Scientist: The target is Lon protease from Pseudomonadota, possibly a single domain of it: MNAERSERIEIPALPLRDVVVYPHMVIPLFVGREKSIRCLEAAMDQDKKVLMVAQKDATMDEPGVNDLFSVGTVASILQMLKLPDGTVKVLVEGIQRARITTLADNGEHFSAQAEYLASTSIDEQEQEVMIRTAVNQFDGYIKLNKKIRRKS

The starting minibinder is: GPEAEKIGKKIIEMMKKAKSFKDFFKILRLIIKLYEKFPDEDDLVEYLLRNLQIYLDEFWRRNYGQ

The two are predicted to dock like this:
């Protein structure tokens, strides 16, 4: 009998203010917080995977371990570019949802113990929300990217 | 430029033929790749995103409206 099992992982965790990343969603981000940049660098030095998890309060500049939601999305880093102003432009692809079982701050970045959640079909209404969210986030990325280029 | 515009026209044709949310995600990925290759084509890419939303609206209404 085949029983589904949760896979367990240890992975750098990146807090997001008000952006939600879903599986199969490709989304560009601008990352400016030093701890978040270190998180992305650690992921790039390993397997280019990062757990993306929303903050409970989007306005919080320095979230602690208790300020993040307990479910996020494991994503692959497709591109990472450090800009002259110190921010990082990163393109990520959501792979699979995961539940955080332990979240720690190792002094450089957050590190999570997590369990993958079973991949299930997403209903059509949820898929519609996902694609529109991705479009809106990419539109915002373009606008910010234009703003950065014009700052020369 | 002309190369980016040619690719954009192909992407519009894909939007017209899209039959699933999977197709729309594929189209979005192509628009993102286009912008990566031609980062100065902000206006073209924004035009493509506007069209994607229009075709997505039509698809949603036709298949799931009421």
């Amino acid at each position: 009998m085949n029983a589904e099992r949760s896979e367990r992982i240890e992975i750098p965790a990146l807090p997001l203010r008000d952006v939600v990343v879903y599986p199969h969603m490709v989304i560009p981000l601008f990352v400016g917080r030093e701890k978040s940049i270190r998180c992305l660098e650690a992921a790039m030095d390993q397997d280019k995977k990062v757990l993306m998890v929303a903050q409970k309060d989007a306005t919080m500049d320095e979230p602690g371990v208790n300020d993040l939601f307990s479910v996020g999305t494991v994503a692959s880093i497709l591109q990472m570019l450090k800009l002259p102003d110190g921010t990082v432009k990163v393109l990520v692809e959501g792979i699979q949802r995961a539940r955080i079982t332990t979240l720690a701050d190792n002094g450089e970045h957050f590190s999570a113990q997590a369990e993958y959640l079973a991949s299930t079909s997403i209903d059509e209404q949820e898929q519609e929300v996902m694609i529109r969210t991705a479009v809106n986030q990419f539109d915002g990325y373009i606008k910010l990217n234009k703003k950065i280029r014009r700052k020369s | 430029g002309p190369e980016a515009e040619k690719i954009g026209k192909k992407i519009i044709e894909m939007m017209k033929k899209a039959k699933s949310f999977k197709d729309f995600f594929k189209i979005l990925r192509l628009i993102i790749k286009l912008y990566e290759k031609f980062p100065d084509e902000d206006d073209l890419v924004e035009y493509l995103l506007r069209n994607l939303q229009i075709y997505l609206d039509e698809f949603w209404r036709r298949n799931y409206g009421q």

Colleague: Every structure and every verdict on binding here comes from computation, not from measurement.

Scientist: What does L49F do to the binder in the first round?

Colleague: It is predicted to diminish binding, so the parent sequence stays. Binder L49, in helix 3, rests against target F138 and D139, and with phenylalanine there the complex cannot be placed reliably. Both side chains are hydrophobic, so the likely problem is fitting a larger, rigid ring.

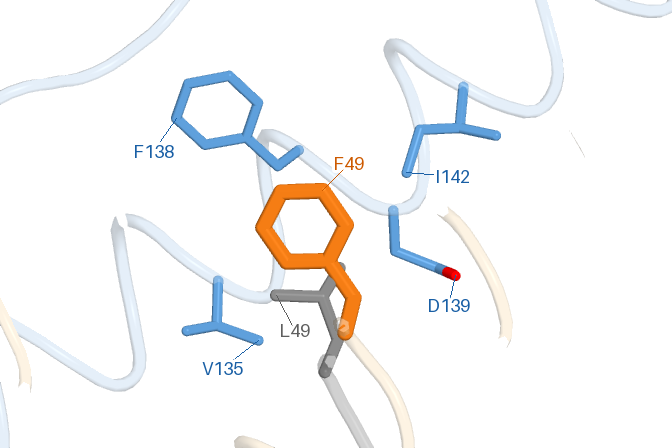
L49F near target V135, F138, D139 and I142, with the old side chain gray, the new one orange and target residues blue. In every panel, a dashed line is a polar contact in that particular model; a bond that most other predictions lack is treated as absent in the text.

Scientist: What about I32L/D43P/E46F/D57G?

Colleague: That set is inferior by the score and is dropped. In the parent sequence, I32 lies against target V26, L91 and F138, and D43 grazes target K146. Binder E46 forms salt bridges with target K143 and K146, as binder D57 does with target R132. The variant has no dependable pose. Removing those charges could matter, as could putting proline and glycine in a helix, but the effects cannot be separated.

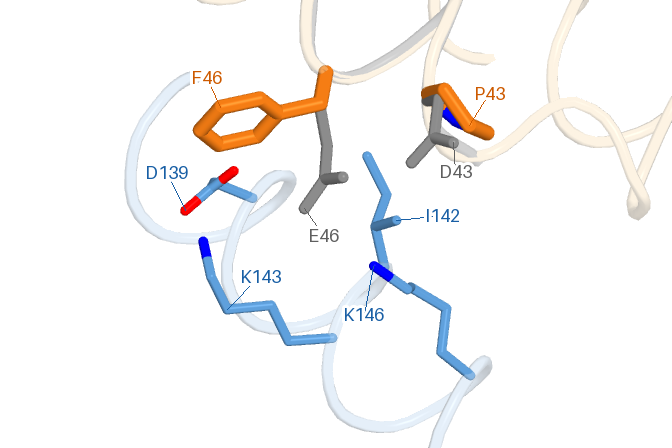
E46F and D43P laid onto the parent sequence's pose, near target D139, I142, K143 and K146.

Scientist: And I32Y on its own?

Colleague: The score is essentially unchanged, and isoleucine stays. Tyrosine at this helix 2 position keeps contact with target L91 and F138 while trading target V26 for P28. This largely hydrophobic patch apparently has room for a ring but does not reward it.

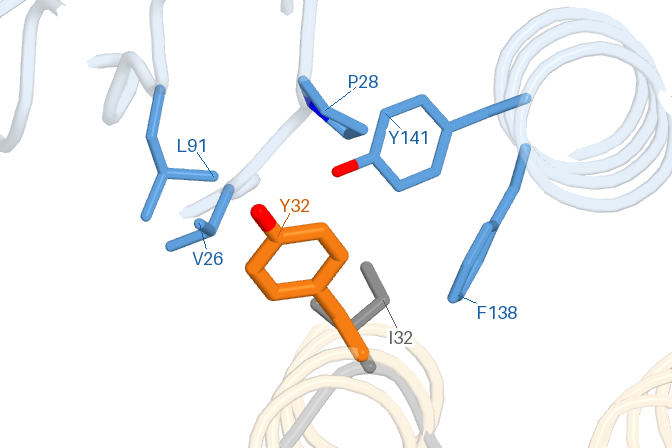
I32Y among target V26, P28, L91, F138 and Y141.

Scientist: How does F25M/E46K/Q53N/F59W fare?

Colleague: It comes out level by the score and is not kept. The binder's new methionine still touches target I131, but exchanges target M130 for the target's own M25. Binder K46 gives up the salt bridges and sits near the like charge of target K146. Binder N53 loosens its contact with target V135, and binder W59 only brushes the target. Binder D42 gains a salt bridge to target K146, so gains may be offsetting losses.

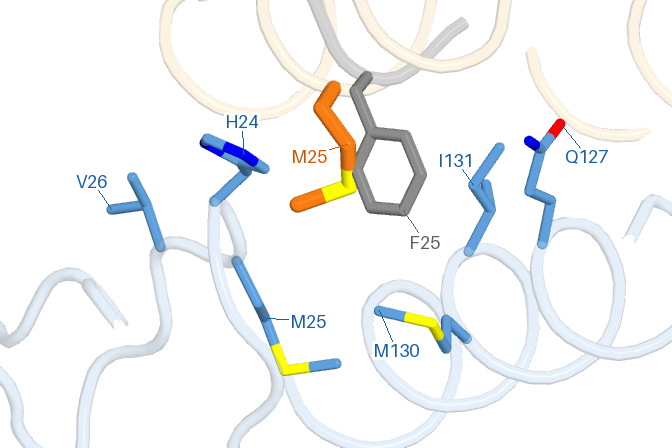
F25M beside target H24, M25, V26, Q127, M130 and I131.

Scientist: What happens with L56F?

Colleague: It is predicted to boost binding and becomes the parent sequence. Leucine in helix 3 touches target I131 and R132, and phenylalanine keeps both while reaching target E128. Binder L28 loses touch with target I131, but the broader ring probably compensates by covering the hydrocarbon stems of the charged side chains.

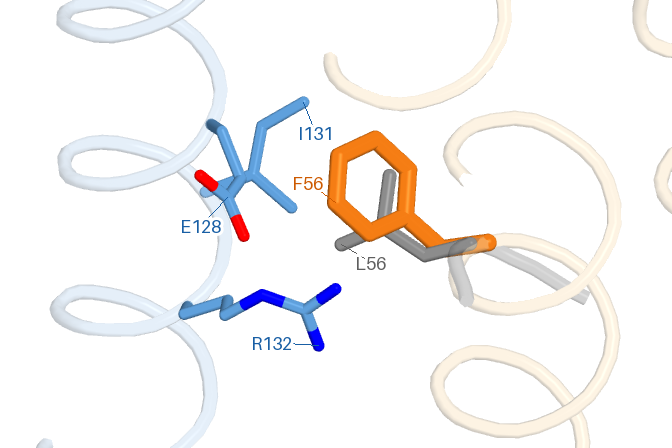
L56F next to target E128, I131 and R132.

Scientist: Next is Y35S/D40F/E46P/L49Y. What is the result?

Colleague: It is far inferior by the score and is discarded. Binder Y35 normally lies across target F138, Y141 and I142 and hydrogen-bonds to target N145, which a small serine could hardly reproduce. The set also changes binder D40 near target R149, puts proline in helix 3 and places another ring at 49. With no trustworthy pose, these remain only suspects.

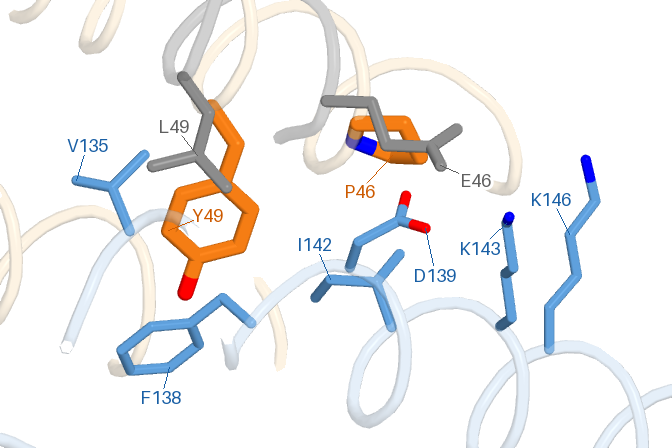
L49Y and E46P near target V135, F138, D139, I142, K143 and K146.

Scientist: And E36M/D40Y/V45I/Q53K?

Colleague: This set is predicted to boost binding greatly, and all of it enters the parent sequence. Binder E36 only skims target L91, whereas methionine settles against target L91 and Y141. Tyrosine at 40, in the loop, rests on target R149, which aspartate hardly reached. Binder I45 keeps valine's partners, target F138 and I142, with slightly more bulk. Binder K53 still touches target V135 and adds a salt bridge to target D139. Each is chemically plausible, but none can be credited alone.

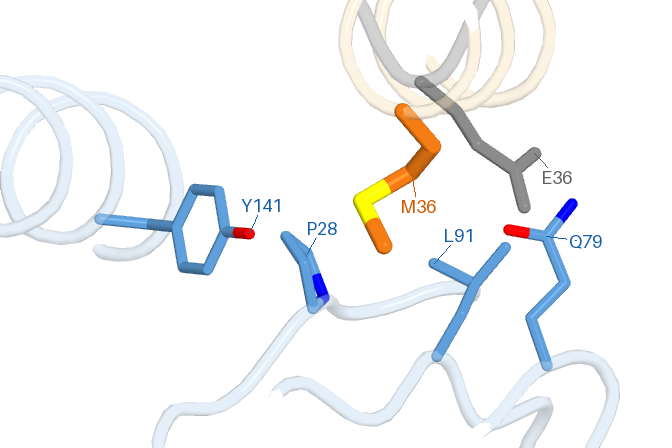
E36M among target P28, Q79, L91 and Y141.

Scientist: What does R29Y/D42S/L52Y/Y64L give?

Colleague: A large predicted drop in binding, so it is set aside. Binder Y29 still touches target V26 but loses arginine's salt bridge to target E93. Binder S42 likewise loses the bridge to target R149, and binder L64 no longer holds target E124. Binder Y52 gains packing on target I131 and V135, which apparently cannot make up for the rest.

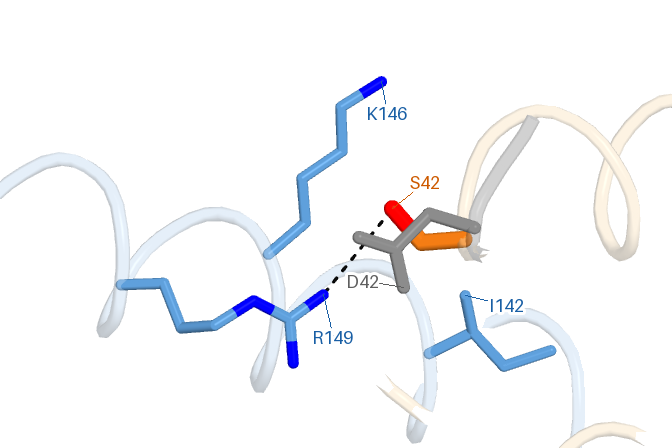
D42S near target I142, K146 and R149.

Scientist: What about K10R?

Colleague: The score hardly moves, and the parent sequence stands. This position is in helix 1, where neither residue makes lasting contact with the target, and the positive charge is preserved.

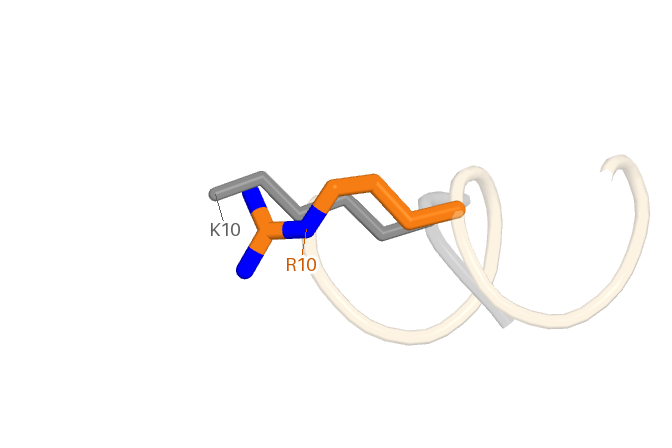
K10R, with no target residue close enough to draw.

Scientist: How does Y35D/P39N/E46P compare?

Colleague: It is predicted to diminish binding sharply and is not adopted. Binder D35 keeps only target F138, giving up tyrosine's contacts with target Y141, I142 and N145. Binder N39 lacks the backbone hydrogen bond that proline made to target R149. Binder P46 loses the bridge to target K146 and pulls back from target I142. Together they seem to loosen the grip on this end of the target helix.

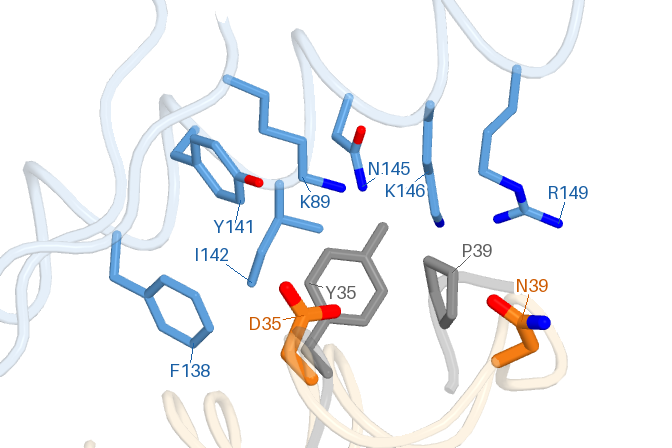
Y35D and P39N near target K89, F138, Y141, I142, N145, K146 and R149.

Scientist: And G1S/K10R/K33E?

Colleague: That combination is superior by the score and becomes the parent sequence. The contacts do not explain why: none of the new residues steadily touches the target, and binder K33 only grazed target L78. K10R made no difference alone, which suggests a role for the other substitutions or for the combination.

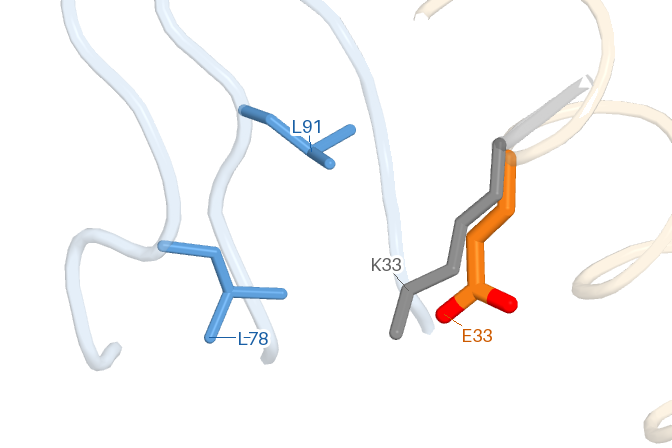
K33E near target L78 and L91.

Scientist: What comes of L28I/F56K/D57A?

Colleague: It is predicted to diminish binding and is left behind. Binder I28 keeps target V135 but shifts from target A134 to I131. Binder K56 forms a salt bridge with target E128 and still touches target I131, yet loses the ring's contact with target R132. Binder A57 gives up its bridge to that same arginine. Leaving target R132 without these partners may outweigh the new charge pair.

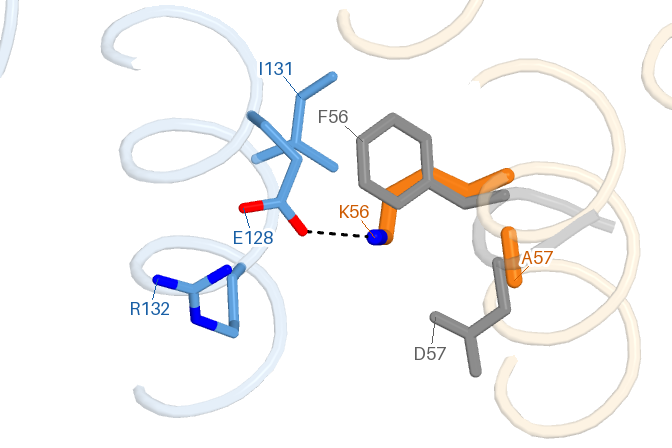
F56K and D57A beside target E128, I131 and R132.

Scientist: What about F25R?

Colleague: Predicted binding stays about the same, so phenylalanine remains. The ring in helix 2 touches target M130 and I131. Arginine keeps target I131, presumably through its long stem, and hydrogen-bonds to target Q127, which may balance the lost packing.

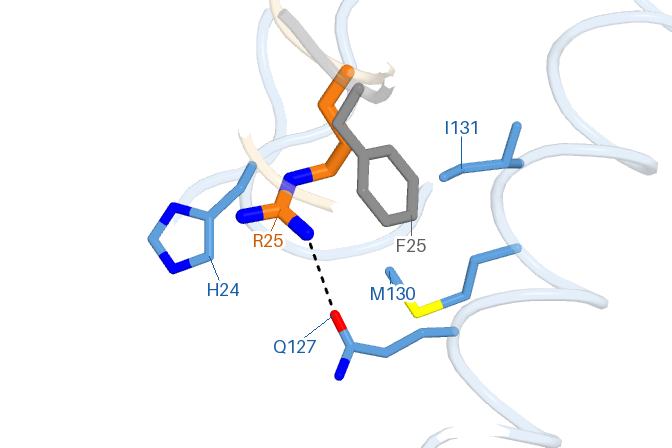
F25R near target H24, Q127, M130 and I131.

Scientist: And F21L?

Colleague: It is comparable by the score and is not carried forward. Leucine keeps target E124 and Q127 but no longer reaches target E128 or I131, while binder F25 picks up target Q127. This edge of the interface seems not to need the full ring.

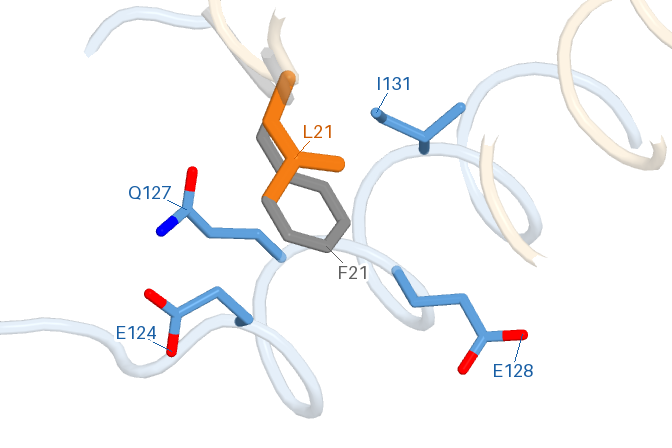
F21L beside target E124, Q127, E128 and I131.

Scientist: How does F25L/L28K/E46I/L52E do?

Colleague: It is much inferior by the score, and the parent sequence holds. No reliable pose emerges. Binder L28 normally packs against target A134 and V135, and binder L52 lies near that valine, so burying charges there is a plausible cause. The set also shrinks the side chain facing target M130 and I131 and removes the acid paired with target K146, so the blame is uncertain.

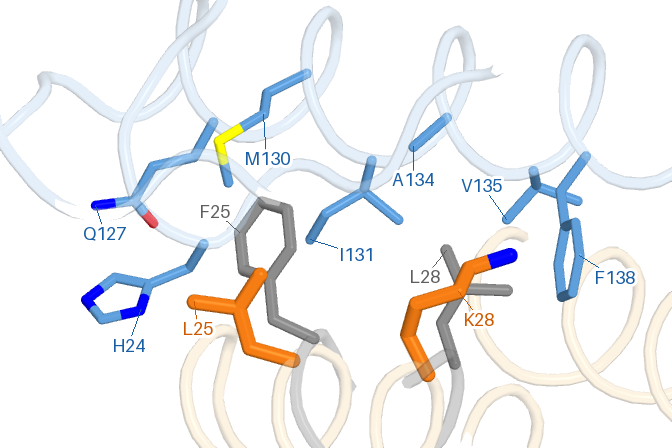
F25L and L28K near target H24, Q127, M130, I131, A134, V135 and F138.

Scientist: What is the effect of D42Y?

Colleague: It is predicted to diminish binding severely and is not kept. Tyrosine packs against target N145, K146 and R149 and hydrogen-bonds to the backbone of target N145. However, aspartate's salt bridge to target R149 disappears, along with the backbone hydrogen bonds from binder P39 to target N145 and R149. This basic patch appears to prefer a small acid, consistent with the round containing D42S.

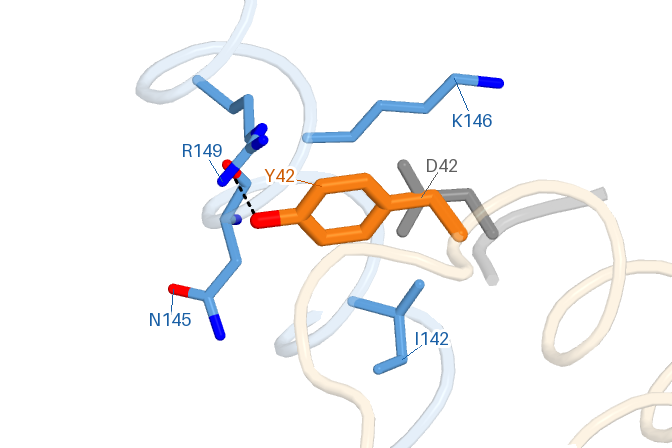
D42Y among target I142, N145, K146 and R149.

Scientist: And F24H/P39L/K53Y/Y64F?

Colleague: By the score it is far inferior, so it is dropped. In the parent sequence, F24 skims target I131, P39 hydrogen-bonds through its backbone to target N145 and R149, K53 pairs with target D139, and Y64 touches target E124. The variant cannot be positioned with confidence. A loosened loop or the missing charge pair could be responsible, though neither is isolated.

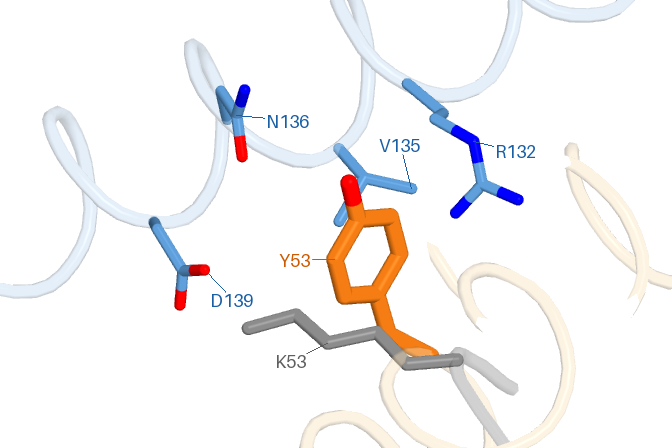
K53Y laid onto the parent sequence's pose, near target R132, V135, N136 and D139.

Scientist: Which design is best overall?

Colleague: The one carrying L56F, E36M/D40Y/V45I/Q53K and G1S/K10R/K33E. It is far superior to the start by the score, and its predicted interface is confident: SPEAEKIGKRIIEMMKKAKSFKDFFKILRLIIELYMKFPYEDDLIEYLLRNLKIYFDEFWRRNYGQ

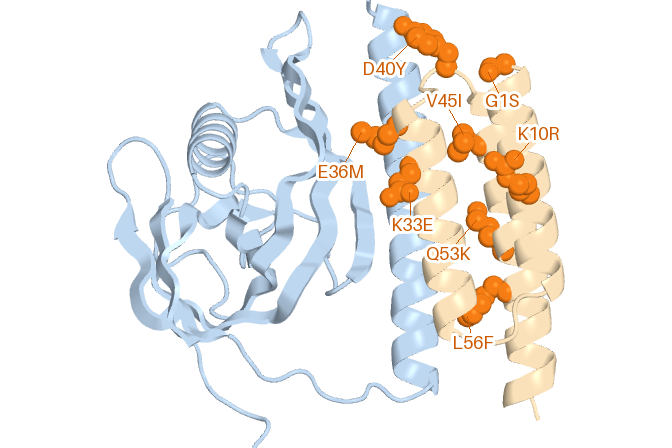
The final complex, with the target pale blue, the binder pale orange and side chains that differ from the start as orange spheres.

Scientist: So what does this target want from a binder?

Colleague: The predictions favor hydrophobic cover along the target helix bearing I131, A134, V135, F138 and I142. Binder L28, I31, I32, I45 and L49 supply aliphatic packing, Y35 adds a ring and a hydrogen bond, and M36 reaches target L91 on a neighboring strand. Phenylalanine is favored over leucine at binder position 56, but the reverse holds at 49.

Around that core, they favor complementary charges, most clearly binder D42 against target R149, beside the loop holding binder P39 and Y40. Binder R29, E46, K53 and D57 pair with target E93, K146, D139 and R132 respectively, though these positions only change in groups, and reversing the charge at 46 is tolerated in one. Binder W60 and Y64 cover the other end, near target E124, while binder positions 21, 25 and 32 allow some variation.

The predictions argue against a ring at binder position 42 or 49. Less certainly, because the evidence comes from combined substitutions, they disfavor shrinking binder Y35, replacing binder P39, putting proline in helix 3 or burying charges against target A134 and V135.